# Fitting a nanobody to the toxin RelE

A leucine sat on a helix in the middle of this binding site, with other hydrophobic side chains nearby and polar and charged residues around them. It belonged to the target, the bacterial addiction module toxin RelE, and the binder was a nanobody. Every structure here, and every gain, loss or lack of change, was estimated by computation rather than measured.

Target sequence: MKKIVILPSFERSIRRFTSTEKDRLIITLEKFNDFLVTGRISSGLGFKKIRHDIYEFRIDIRLRVIVKDEDDALYMVLAGTHEDIKRYLKDFS

Starting nanobody: EVQLVESGGGLVQAGESLRLSCAASGSTEDVWLMGWYRQPPGKQREGVAAILSGGGPLYAESVKGRFAISKANAKNTVYLQMNSLRPEDTAVYYCKVLPGNEGYWGQGTQVTVSS

Backbone model:
Amino acid sequence: MKKIVILPSFERSIRRFTSTEKDRLIITLEKFNDFLVTGRISSGLGFKKIRHDIYEFRIDIRLRVIVKDEDDALYMVLAGTHEDIKRYLKDFS
Amino acid sequence: EVQLVESGGGLVQAGESLRLSCAASGSTEDVWLMGWYRQPPGKQREGVAAILSGGGPLYAESVKGRFAISKANAKNTVYLQMNSLRPEDTAVYYCKVLPGNEGYWGQGTQVTVSS
């Protein structure tokens, strides 16, 4: 299993999360790891490819996590709304 | 593989404190999250607190301000200080590290808070 690296951009993006959003994040991170280990997607995780080497999974209906798949690791890049992700992808291209 | 041992649970009265410990052994070099989860009677398991490897603690809304998660200097033990306990905190508490056990949960440690 490829290791996970938490980028500073991810830490910055979750600092503004409400307590409720952080509660959901704690649960979601365990579900994501469980998916990586077992290959099974739990209900609501919504793991999908959005670009070459770039994937997302859901925290809730509004919030998502962006993961970049590199040769050495899976990098957790940021968490945010659809608009935050759209901005990230636009700057990336 | 990582082995986890939870301890510190018990029966206490509302308003009292408990400190849970989780000792991790084995290969911990790739661990990116250490945390506590709980399962109240008849309810689904929920997140309580976690520490990301590169960041600060995360807390569930229901415990923020009352619980504190910390790591020992030895890096293989995580603690959950639970203050101002309430009957609603009654649950089996589980320690988890990611990556770790392949979707399996151990027996946990029972915390029971009486009114």

Numbering runs sequentially along each chain, with no antibody scheme. Each mutant was built on and compared with the baseline, meaning the best design up to that point.

## CDR1 and the hydrophobic patch

The first substitution, W32F, replaced a CDR1 tryptophan that lay against target Ile4, Ile6, Leu29 and Met76. The mutant scored below the baseline. It could not be placed reliably on the target, perhaps because phenylalanine's smaller ring covered too little of this patch.

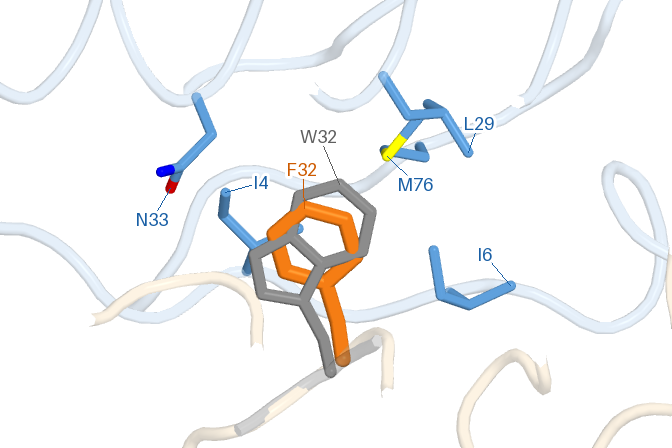
W32F beside target Ile4, Ile6, Leu29, Asn33 and Met76, with the old side chain gray, the new one orange and target residues blue. Throughout, dashed lines are the polar contacts of just the one model drawn; the description keeps to bonds found in a majority of the models.

## CDR2 and CDR3 around the helices

G54M and E102I came together. In CDR2, Gly54 had grazed target Glu11, while Glu102 of CDR3 rested on target Val37. The pair was predicted to be deleterious. No dependable pose emerged, and the effects of the two added hydrophobic groups could not be separated.

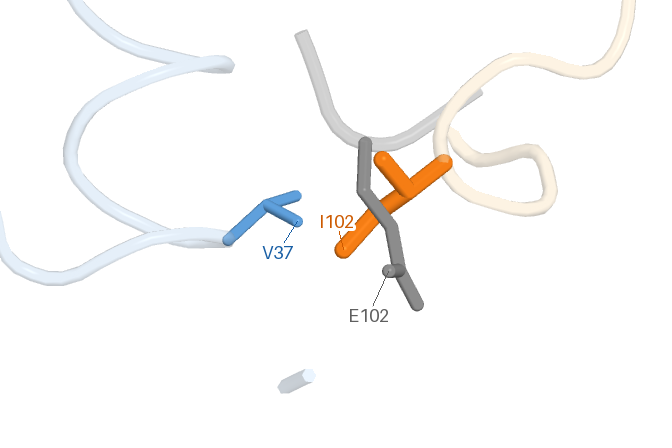
E102I next to target Val37.

P99T changed the CDR3 proline that leaned on target Met1. This mutant fell far below the baseline, with no clear binding geometry. Proline restricts the backbone, so it may have held the loop in shape in this particular sequence context.

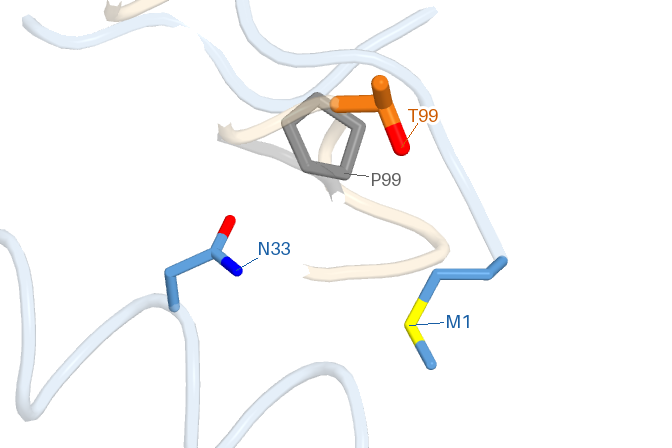
P99T with target Met1 and Asn33.

Further along CDR3, G103E put an acid where glycine had only brushed target Asp34. The prediction was deleterious. Glu103 lay against target Thr38, and the framework's Glu61 switched its hydrogen bond from target Thr20 to Ser19. These contacts did not explain the decline.

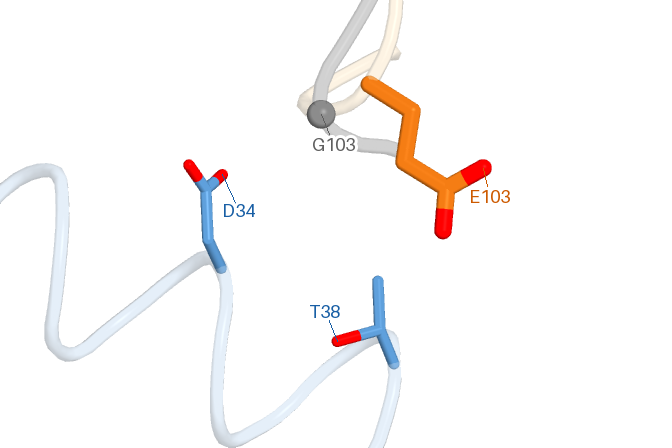
G103E near target Asp34 and Thr38.

A50I, L52N, S53D and Y59G rewrote much of CDR2. Ala50 had sat against target Ile26, and the others made only faint contact: Leu52 with target Phe10, Glu11, Ile14 and Leu29, Ser53 with target Ile6, and Tyr59 with target Ser19, Lys22, Asp23 and Ile26. The combination was predicted to be strongly deleterious, and its pose was uncertain. Polar groups facing a hydrophobic surface were a plausible cause, though no substitution was isolated.

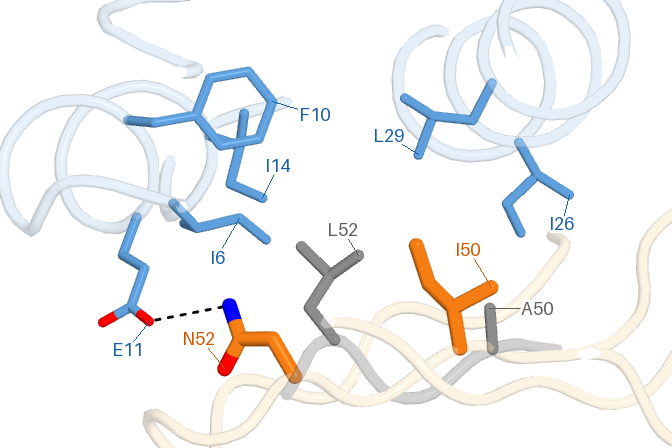
L52N and A50I among target Ile6, Phe10, Glu11, Ile14, Ile26 and Leu29.

The next mutant, still built on the starting nanobody, combined L52F in CDR2 with L98M, G100A and N101T in CDR3. Leu52 had skimmed the patch around target Phe10. Leu98 rested on target Asn33, Gly100 just reached that residue, and Asn101 had no consistent partner. The mutant scored above the baseline, and all four substitutions were carried forward.

Phe52 now pressed against target Ile6, Phe10, Ile14 and Leu29, and Met98 stretched across target Leu29, Glu30 and Asn33. Ala100 made a backbone hydrogen bond to target Asn33, while Thr101 remained unengaged. The binder's Lys96 and Glu102 gained salt bridges to target Glu30 and Arg40, respectively, although Ala50 eased off target Ile26 and Glu102 left target Val37. The aromatic ring probably filled space that leucine had left open, but the credit belonged to the group.

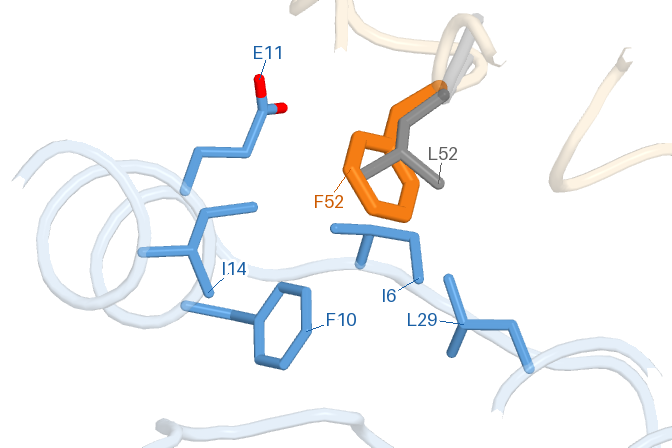
L52F facing target Ile6, Phe10, Glu11, Ile14 and Leu29.

F52L, P99T, A100T and E102A followed. They altered the ring on the hydrophobic patch, the proline on target Met1, the alanine bonded to target Asn33, and the glutamate that met target Asp34, Thr38 and Arg40. Together they were predicted to be deleterious. Leu52 held on to target Phe10 alone, Thr99 hardly reached target Asn33, and Ala102 could form no salt bridge. Thr100 found target Lys3 and Ile4, and Thr101 found target Met1, but these additions apparently did not offset the losses.

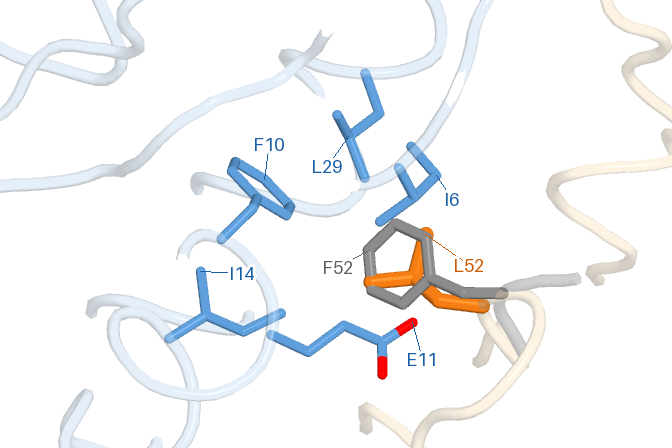
F52L amid target Ile6, Phe10, Glu11, Ile14 and Leu29.

## CDR2 between target Ile26 and Glu11

L58D swapped in an aspartate for the CDR2 leucine lying across target Lys22, Leu25 and Ile26. It scored far below the baseline and gave no trustworthy pose. A nearby lysine can make an acid look attractive, but this position probably needed nonpolar contact, and burying a carboxylate means stripping away its water.

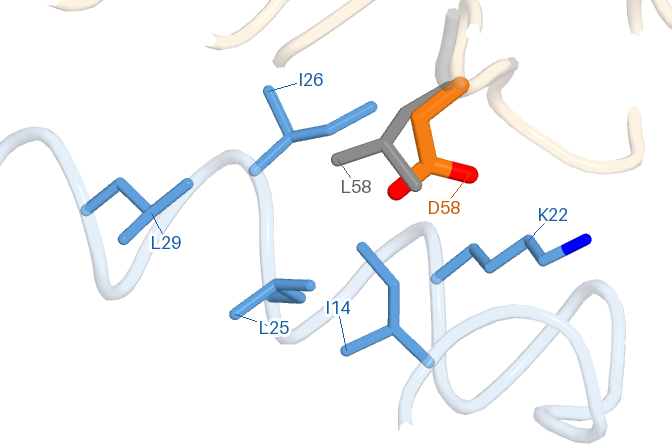
L58D laid onto the earlier design's pose, with target Ile14, Lys22, Leu25, Ile26 and Leu29.

G54T added a small side chain to the CDR2 glycine at the fringe of target Glu11. The substitution was predicted to be strongly beneficial and entered the baseline. Thr54 formed a hydrogen bond with that glutamate, and the binder's Lys96 gained a salt bridge to target Asp34. Some CDR3 contacts lapsed: Met98 with target Leu29, Ala100 with target Asn33, and Glu102 with target Asp34. A short hydroxyl-bearing side chain likely suited the carboxylate in a way that neither glycine nor the earlier methionine could.

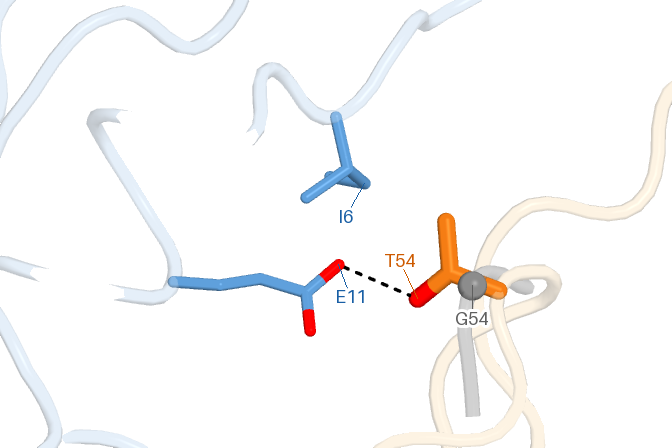
G54T beside target Ile6 and Glu11.

## CDR1 along the target's first strand

D30L replaced a CDR1 aspartate that lightly touched target Lys3. The mutant came in below the baseline. Leu30 did settle against the lysine, and the binder's Met98 regained target Leu29. Possibly an acid near a positive charge was worth more than the added packing.

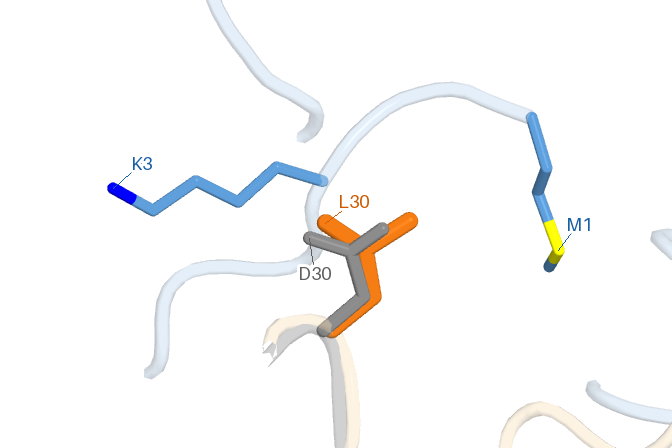
D30L with target Met1 and Lys3.

W32F was then tried on this baseline, where the tryptophan covered target Ile4, Ile6 and Leu29. The predicted effect was strongly deleterious. Phe32 kept the isoleucines but lost the leucine. The framework's Tyr37 moved its hydrogen bond from the backbone of target Ile26 to target Glu30, and Lys96 lost its bridge to target Asp34, though Met98 and Ala100 recovered earlier contacts. Tryptophan's larger ring system seemed necessary to span strand and helix.

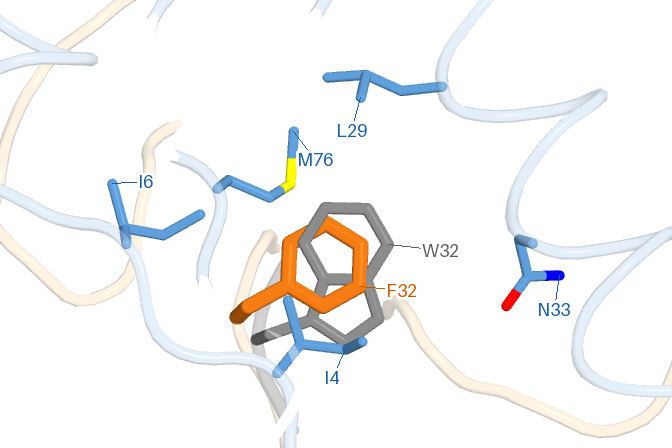
W32F among target Ile4, Ile6, Leu29, Asn33 and Met76.

## The loops along the target's Lys22 to Val37 stretch

L58E and Y59E in CDR2 were combined with A100W and T101M in CDR3. Leu58 had covered target Lys22, Leu25 and Ile26, with Tyr59 loosely alongside. Ala100 and Thr101 had just reached target Val37, and the alanine also grazed target Asn33. This mutant landed far below the baseline, and its placement was unresolved. An acid at position 58 echoed L58D, although the other substitutions may have contributed.

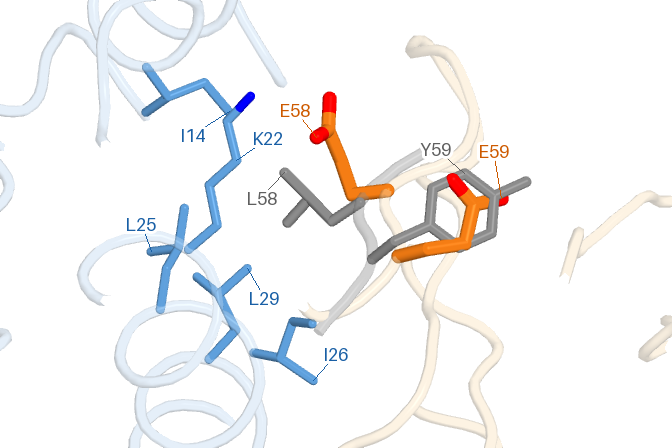
L58E and Y59E laid onto the earlier design's pose, with target Ile14, Lys22, Leu25, Ile26 and Leu29.

L33M and P99T changed the CDR1 leucine touching target Leu29 and the CDR3 proline touching target Met1. The pair was predicted to be beneficial, and both joined the baseline. Met33 stayed on target Leu29, while Thr99 made a backbone hydrogen bond to target Asn33. The binder's Trp32 also gained a hydrogen bond and packing with that asparagine, and Ala100 met target Lys3. Since P99T alone had scored far below the starting design, its effect probably depended on Met33 or on substitutions accepted in between.

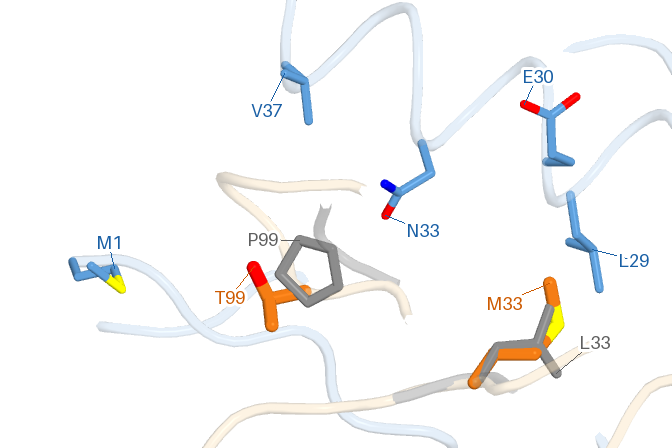
P99T and L33M with target Met1, Leu29, Glu30, Asn33 and Val37.

Another mutant carried L58Y, T99V, T101I and G103R. Leu58 had held its place on the helix, Thr99 bonded to target Asn33, and Thr101 and Gly103 hovered near target Val37. The set scored far below the baseline.

Tyr58 hydrogen-bonded to target Glu11 and lay against target Ile14 and Lys22, leaving target Leu25 and Ile26. Ile101 engaged target Met1, Asn33, Leu36 and Val37, and Arg103 formed a salt bridge with target Asp34. However, Val99 had no stable partner, Met33 shifted from target Leu29 to Ile26, and Trp32 and Tyr37 lost their hydrogen bonds to the target. The new contacts seemed to come at the expense of more valuable ones.

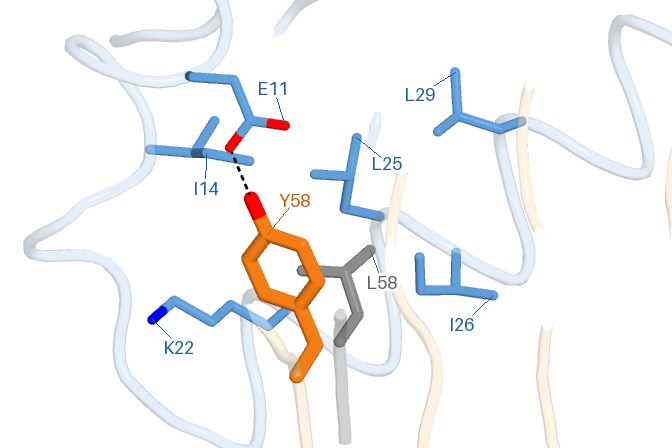
L58Y with target Glu11, Ile14, Lys22, Leu25, Ile26 and Leu29.

L58M and Y59W made chemically conservative changes in CDR2, where Leu58 lay on target Lys22, Leu25 and Ile26 and Tyr59 skirted target Lys22, Asp23 and Ile26. They were predicted to be strongly deleterious. Met58 lost the lysine, and Trp59 remained peripheral. The hydrogen bonds from Glu61 to target Thr20 and from Thr99 to target Asn33 disappeared. Leucine's branched shape may have mattered, or tryptophan's bulk may have disturbed the fit.

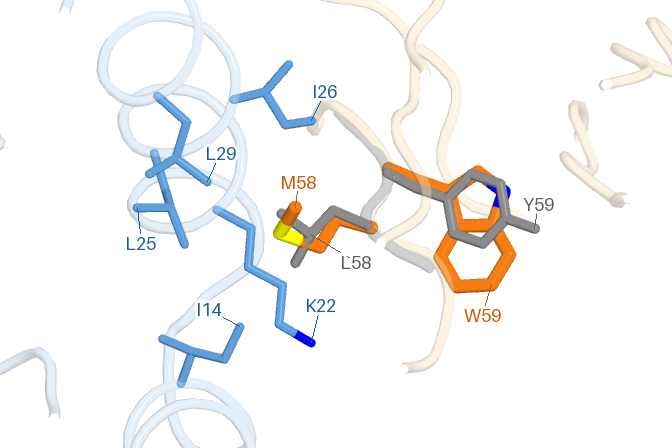
L58M and Y59W near target Ile14, Lys22, Leu25, Ile26 and Leu29.

D30G in CDR1 accompanied A50F, F52Y and G56S in CDR2. Asp30 had rested on target Lys3 and Phe52 on the patch around target Phe10, while Ala50 and Gly56 made glancing contact with target Ile26 and Glu11, respectively. The mutant scored far below the baseline, and no convincing complex was modelled. Crowding at position 50 or a buried hydroxyl at 52 could have been responsible, but neither was tested alone.

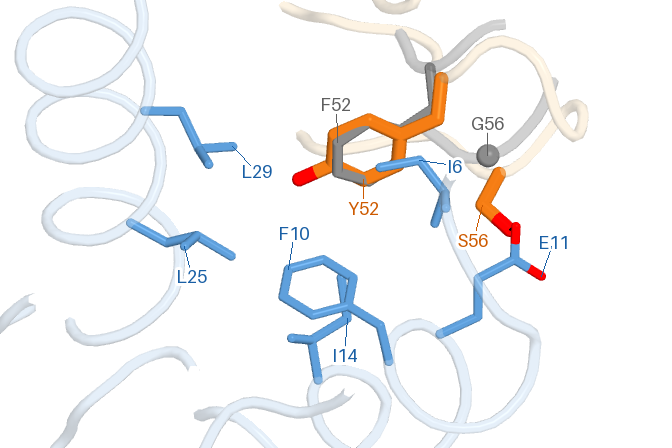
F52Y and G56S with target Ile6, Phe10, Glu11, Ile14, Leu25 and Leu29.

## The interface as a whole

The best design carried L33M, L52F, G54T, L98M, P99T, G100A and N101T. It scored far above the starting nanobody, and its interface was predicted with confidence.

Final nanobody: EVQLVESGGGLVQAGESLRLSCAASGSTEDVWMMGWYRQPPGKQREGVAAIFSTGGPLYAESVKGRFAISKANAKNTVYLQMNSLRPEDTAVYYCKVMTATEGYWGQGTQVTVSS

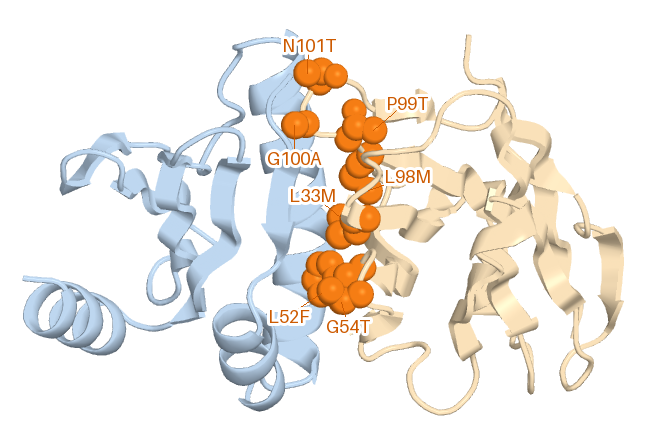
The final complex, with the target pale blue, the binder pale orange and side chains that differ from the start as orange spheres.

The predictions favored a binder with a closely fitted hydrophobic center: tryptophan at 32 spanning target Ile4, Ile6 and Leu29, phenylalanine at 52 against target Phe10 and Ile14, and leucine at 58 over target Lys22, Leu25 and Ile26. Methionines at 33 and 98 fitted alongside, though neither was tested alone.

Around that center, they favored matched polar partners. The clearest was threonine at 54 for target Glu11. Lys96 paired with target Glu30 and Asp34, Tyr37 bonded to the backbone of target Ile26, Trp32 and CDR3 hydrogen-bonded to target Asn33, and Asp30 lay beside target Lys3.

The predictions argued against a smaller ring at 32, an acid at 58 and, less directly, polar groups at 52. They also disfavored mutants that gained contacts at the rim while giving up those at the center.